# Mutating a minibinder against a DUF3467 domain-containing protein

The target was a DUF3467 domain-containing protein.

Target sequence: MSQSNPDQPNQPDQANAQTTIHISNTEAYRDGYANSVQVRMSVWDFQLVFGTMRQDSADAVTLQNFQGVYLSPQQAKALWNVLGNNLAQYEATFGQLTLEPQPPGKIQIIPIPQPGGPVN

Starting binder sequence: GEEYVVRSRDPEEIKEAVRIILKEYGVNLDLPVDLDRYLEVSIFFFARGRAIFINVTKEPDGSFTLRIRIR

All structures and mutation effects here were computed, not measured by experiment.

## The binder's second strand and nearby positions

Here's the takeaway for the first mutant, binder serine 42 to threonine: predicted binding held steady. Neither version had a reliable docked pose, so there were no contacts to compare. The starting design remained the reference, meaning the best design so far, on which the next mutant was built.

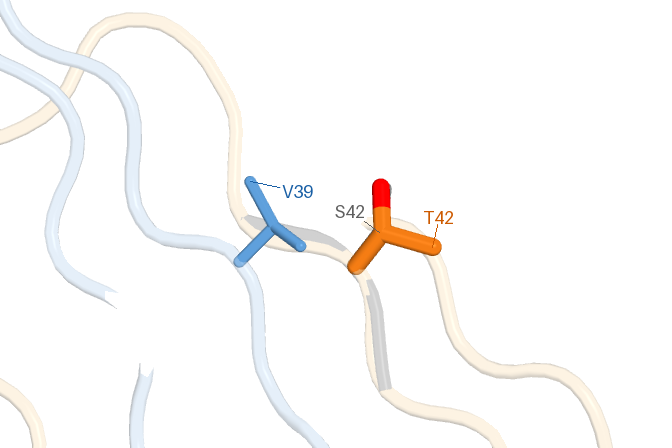
Serine 42 to threonine near target Val39, with the old side chain in gray, the new one in orange and target residues in blue. Dashes in these pictures mark polar contacts in a single prediction; the text counts only contacts that most of the models share.

Next came glutamate 40 to arginine, which was predicted to bind more tightly and became the reference. A defined pose emerged, with binder Arg40 hydrogen-bonded to target Met41, backbone to backbone, as in a pair of β-strands. That bond did not involve the side chain, so any benefit from reversing the charge was presumably indirect.

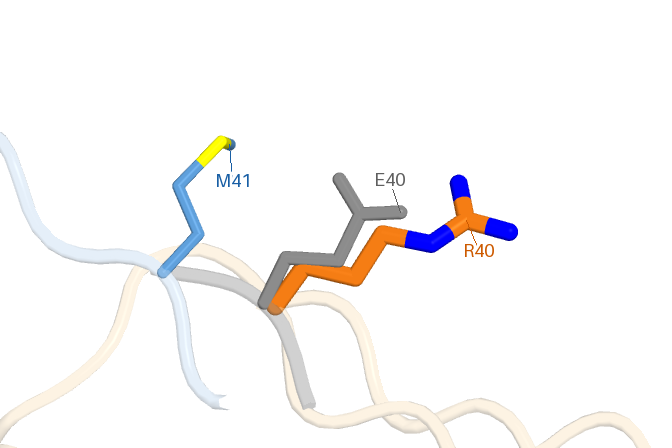
Glutamate 40 to arginine beside target Met41.

What arginine 40 to isoleucine produced was weaker predicted binding. The pose that had joined this residue to target Met41 could no longer be assigned with confidence. Isoleucine generally suits strands, so strand preference alone apparently was not enough here.

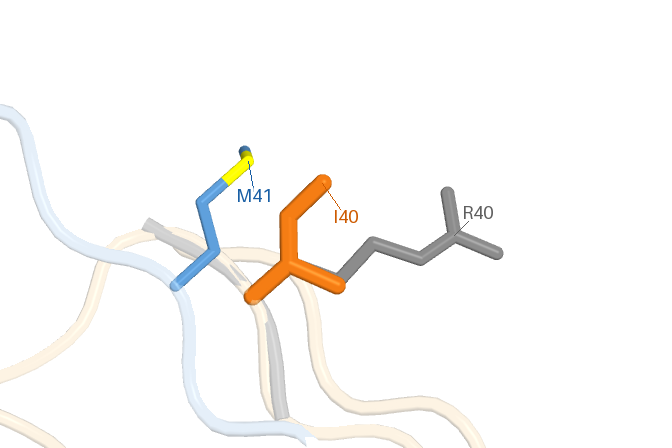
Arginine 40 to isoleucine near target Met41, overlaid on the earlier pose.

Predicted affinity for the double mutant serine 42 to valine and arginine 50 to methionine went down. Ser42 had shared a backbone hydrogen bond with target Val39, and Arg50 had grazed target Pro101, but the mutant had no dependable pose. Both mutations removed polar groups, and their effects could not be separated.

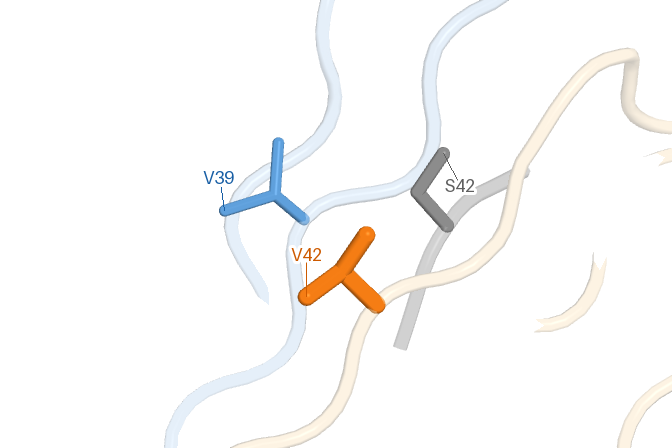
Serine 42 to valine near target Val39.

In the computational screen, arginine 40 to phenylalanine was predicted to weaken binding. Again the docking became uncertain, leaving no reliable pairing with target Met41. With an acid, a branched hydrophobe and an aromatic all faring worse than arginine, the position seemed to prefer a long, positively charged side chain.

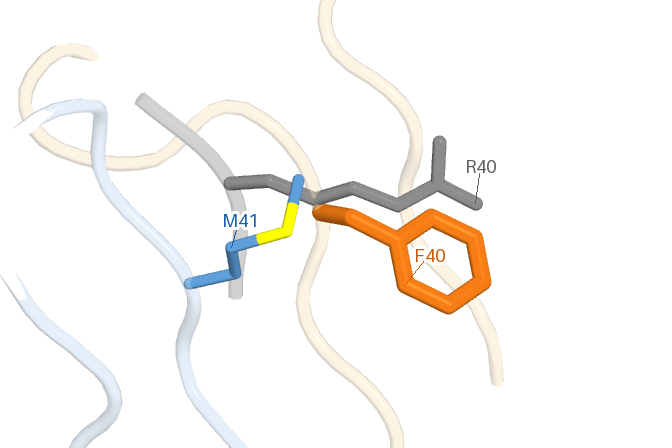
Arginine 40 to phenylalanine near target Met41.

For glutamate 2 to alanine with glycine 49 to proline, the takeaway was no real change in predicted binding, so the reference stood. Position 2 had no persistent target contact either way. Proline gave up Gly49's faint touch on target Pro101, and binder Arg48 lost its hydrogen bond to the target's Ala58 backbone and its packing against Val61. Those contacts appeared dispensable.

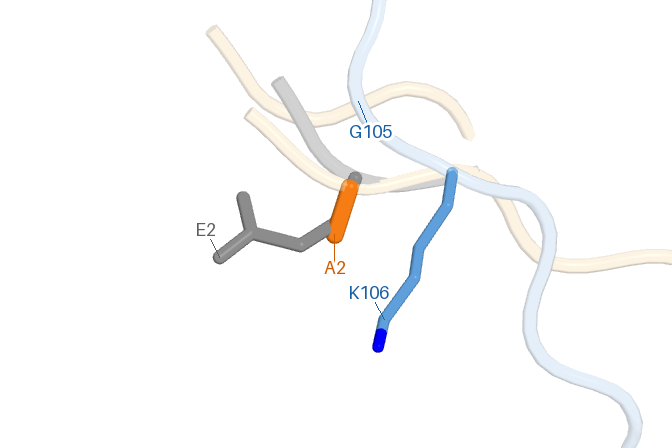
Glutamate 2 to alanine, with target Gly105 and Lys106.

Valine 41 to proline was evaluated next, and it was predicted to be a far looser binder than the reference. Val41 had rested against target Arg40, whereas the mutant had no trustworthy pose. Proline lacks a backbone NH and restricts the chain's angles, so it probably distorted the strand that paired with the target.

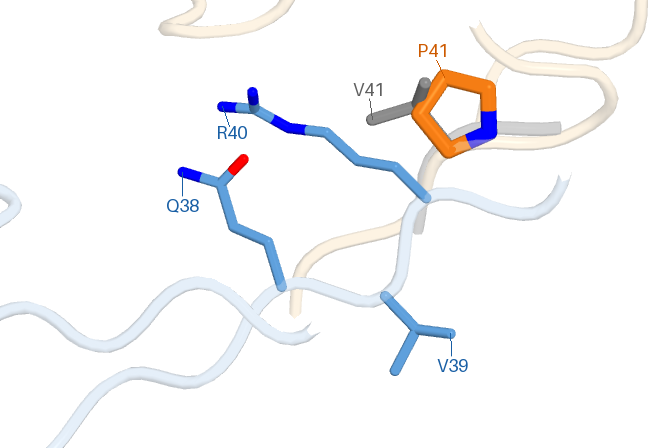
Valine 41 to proline near target Gln38, Val39 and Arg40, overlaid on the earlier pose.

Phenylalanine 44 to histidine produced essentially unaltered predicted binding and was not kept. Phe44 had only brushed target Ser36, Val37 and Leu99. His44 made a backbone hydrogen bond with Val37, while binder Arg48 slipped off target Val61. The phenyl ring may have contributed too little at that stage to be missed.

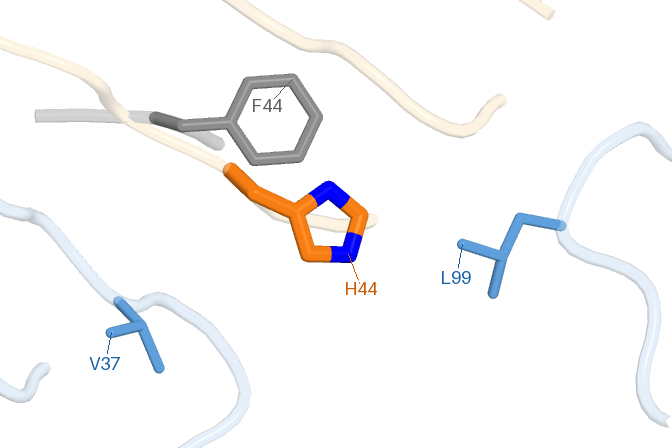
Phenylalanine 44 to histidine beside target Val37 and Leu99.

Predicted affinity for the valine 41 to isoleucine mutant went up, making it the new reference. Isoleucine still lay against target Arg40, and its extra carbon may have fitted better along that side chain's aliphatic stem. The clearer changes were in a binder loop: Gly26 gained a backbone hydrogen bond with target Val61, and Asn28 gained hydrogen bonds to target Asp56 and Thr62. Binder Arg48 lost its contacts with target Ala58 and Val61. A small change on the strand had seemingly reseated the binder.

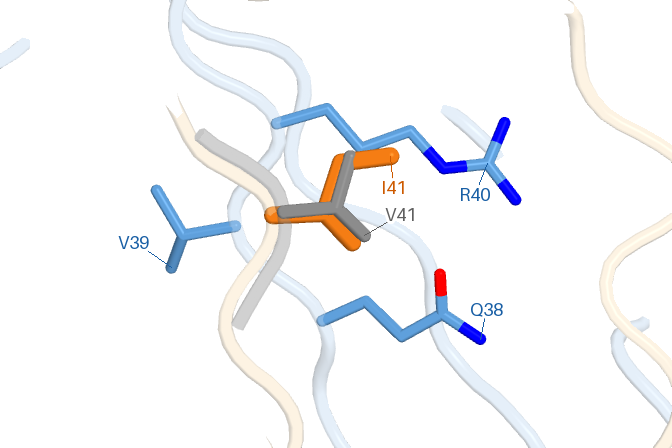
Valine 41 to isoleucine beside target Gln38, Val39 and Arg40.

## Around the target's Leu63 and Glu100

In the screen, arginine 71 to tyrosine was predicted to weaken binding. Arg71 had packed against target Glu100 and formed a salt bridge with it, and neutral tyrosine kept only the packing. Binder Asn28 also lost its hold on target Asp56 and Thr62, although Arg48 regained its bond to the target's Ala58 backbone. The missing charge pair was a likely cause, but perhaps not the only one.

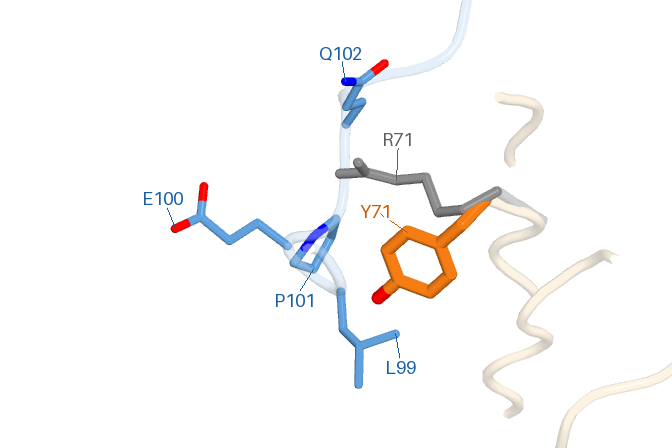
Arginine 71 to tyrosine beside target Leu99, Glu100, Pro101 and Gln102.

The takeaway for phenylalanine 45 to glutamate with arginine 48 to glutamate was that predicted binding deteriorated. Glu45 still touched target Ser36 and Leu63, but Glu48 dropped the hydrogen bond and packing that arginine had made with target Asp59. The pose shifted: binder Val33 left target Arg40, and binder Phe46 traded packing on target Leu99 and Glu100 for a backbone bond with Asn35. A charge against leucine and an acid near aspartate were both plausible penalties, so neither mutation could be singled out.

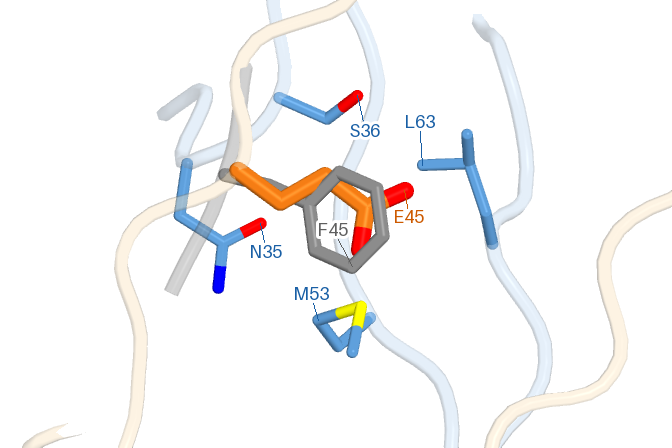
Phenylalanine 45 to glutamate near target Asn35, Ser36, Met53 and Leu63.

Alanine 51 to isoleucine gave a looser predicted binder than the reference. Ala51 had sat against target Glu100, while isoleucine met Leu99 instead. Binder Phe44 picked up target Val37, but Phe46 lost target Leu99 and Glu100, and Asn28 lost its backbone bond with target Leu63. The bulkier residue may have crowded Phe46 away from the target's loop.

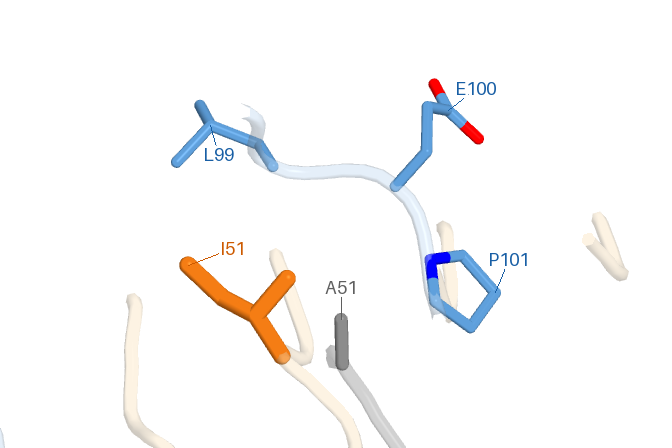
Alanine 51 to isoleucine beside target Leu99, Glu100 and Pro101.

What asparagine 28 to tryptophan produced was weaker predicted binding. Asn28 had hydrogen-bonded to target Asp56 and Thr62, packed on Thr62, and paired through its backbone with Val61 and Leu63. Tryptophan retained only the Val61 bond and leaned on target Ala60, while binder Phe46 came off target Glu100. A small amide that both donates and accepts hydrogen bonds seemed to suit this polar patch better than a large ring.

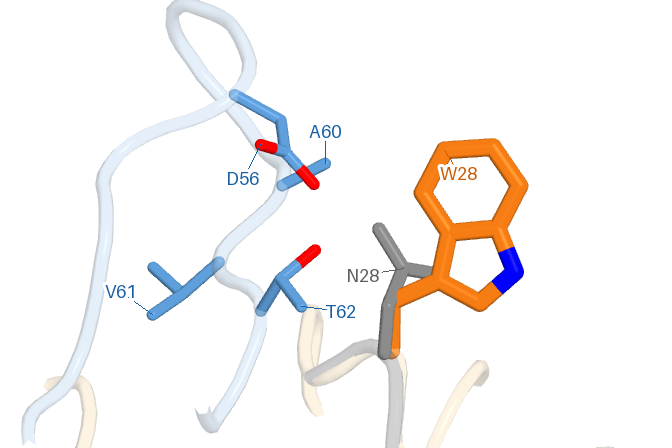
Asparagine 28 to tryptophan near target Asp56, Ala60, Val61 and Thr62.

## Packing along the binder's strands and loops

Predicted affinity went up for proline 32 to aspartate with isoleucine 43 to alanine, and both mutations were carried into the new reference. Position 32 made no lasting target contact before or after, and Ala43 packed against target Gln38 as isoleucine had. Binder Phe44 now packed on target Leu99, and Arg48 on target Val61. Less bulk at 43 may have let the strand settle, or replacing proline may have relaxed the loop, but neither mutation was tested alone.

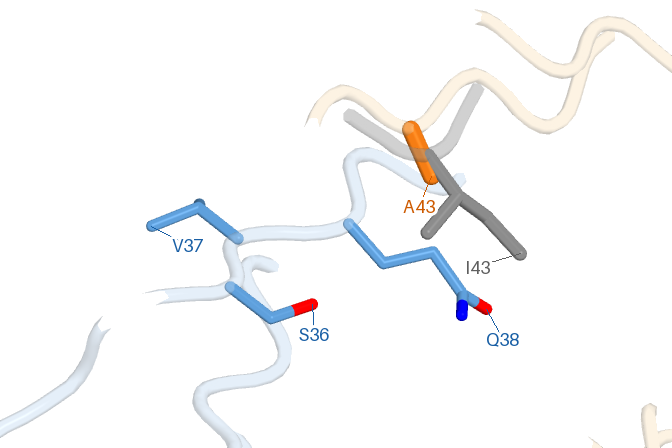
Isoleucine 43 to alanine beside target Ser36, Val37 and Gln38.

In the screen, phenylalanine 46 to tyrosine was predicted to leave binding about unchanged and was not adopted. Phe46 had lain across target Leu99, Glu100 and Pro101. Tyrosine packed only on Leu99 but added a hydrogen bond to its backbone, which looked like an even trade.

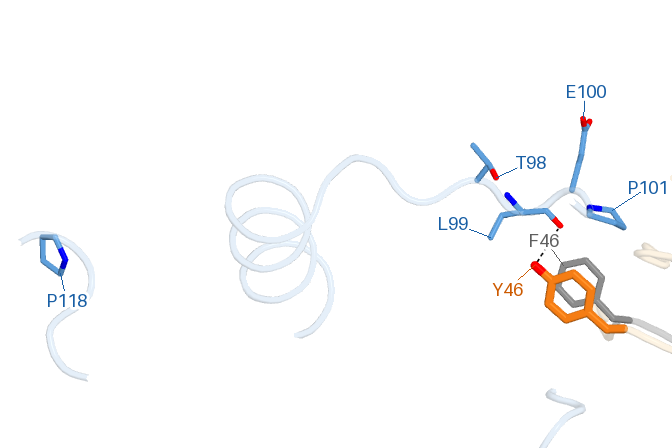
Phenylalanine 46 to tyrosine beside target Thr98, Leu99, Glu100 and Pro101.

Here's the takeaway for phenylalanine 45 to valine: predicted binding deteriorated. The ring had reached target Ser36, Met53 and Leu63, whereas valine reached only Met53. Being hydrophobic was apparently insufficient without the size to span this patch.

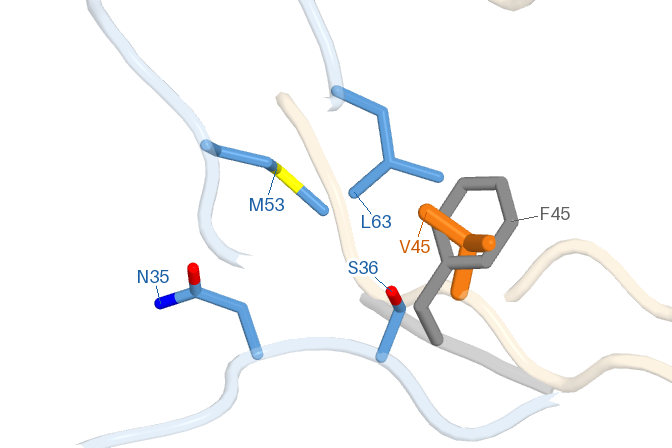
Phenylalanine 45 to valine near target Asn35, Ser36, Met53 and Leu63.

Leucine 29 to alanine was predicted to bind about as tightly as the reference, which stayed in place. Alanine still contacted target Leu63, although binder Asn28 lost its hydrogen bond to target Thr62. The rest of the leucine side chain seemed to add little.

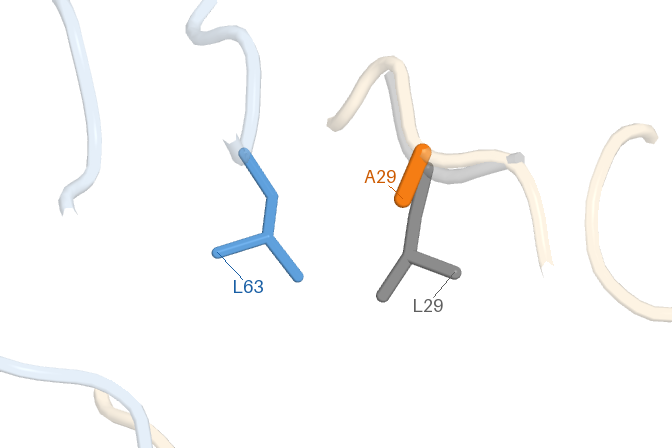
Leucine 29 to alanine beside target Leu63.

Valine 27 to glycine produced much weaker predicted binding. Val27 had packed against target Val61, which glycine scarcely reached. Next door, binder Asn28 lost its hydrogen bond to target Asp56, its packing on Thr62 and its backbone bond with Leu63. Glycine probably both removed a hydrophobic anchor and loosened the loop that positioned Asn28.

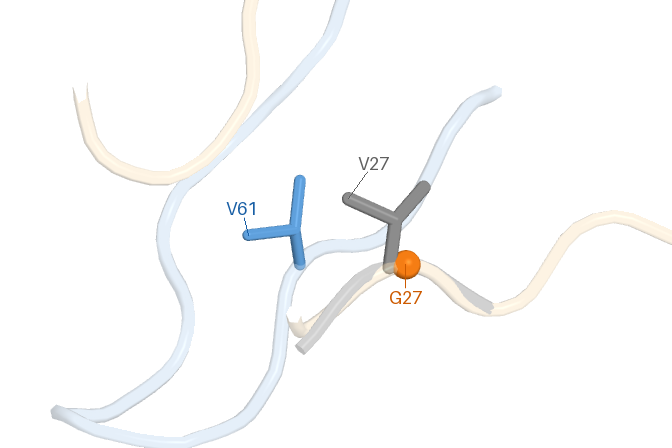
Valine 27 to glycine beside target Val61.

Predicted affinity for the phenylalanine 53 to tryptophan mutant stayed about the same, so it was not kept. Binder Phe53 had no stable target contact, and the larger ring only skimmed target Leu99, presumably too lightly to matter.

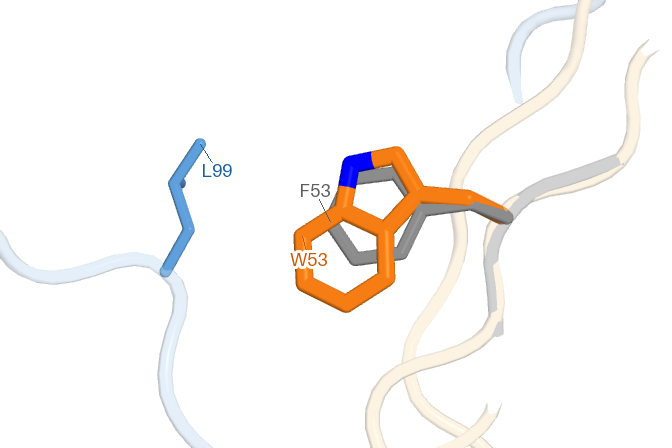
Phenylalanine 53 to tryptophan near target Leu99.

## The whole interface

The best design combined glutamate 40 to arginine, valine 41 to isoleucine, proline 32 to aspartate and isoleucine 43 to alanine. It had a confidently modelled interface and far better predicted binding than the start.

Final binder sequence: GEEYVVRSRDPEEIKEAVRIILKEYGVNLDLDVDLDRYLRISAFFFARGRAIFINVTKEPDGSFTLRIRIR

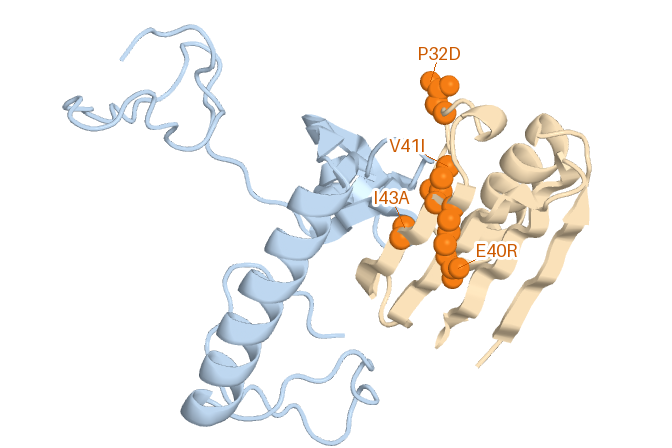
The final complex, with the target in pale blue, the binder in pale orange and side chains that differ from the start as orange spheres.

The predictions favored a binder that paired backbones with the target in two places. Binder Leu39, Arg40 and Ser42 ran along the target strand carrying Val39 and Met41, supported by Tyr38, which hydrogen-bonded to target Gln47. Binder Gly26 and Asn28 paired with target Val61 and Leu63.

On the strand, the preferred side chains were arginine at 40, isoleucine at 41 and a large hydrophobe at 45, with either phenylalanine or tyrosine at 46. Alanine at 43 was favored together with aspartate at 32. The loop did best with a hydrophobic residue at 27 and a small hydrogen-bonding one at 28, while 29 tolerated alanine. Position 51 did better small. Binder Arg48 and Arg71 formed salt bridges with target Asp59 and Glu100, suggesting that positive charge suited both sites.

The predictions argued most strongly against proline at 41 and glycine at 27. They also disfavored hydrophobes or glutamate at 40, bulk at 28 or 51, shrinking Phe45, trading Arg71 for tyrosine, and placing acids at 45 and 48 together.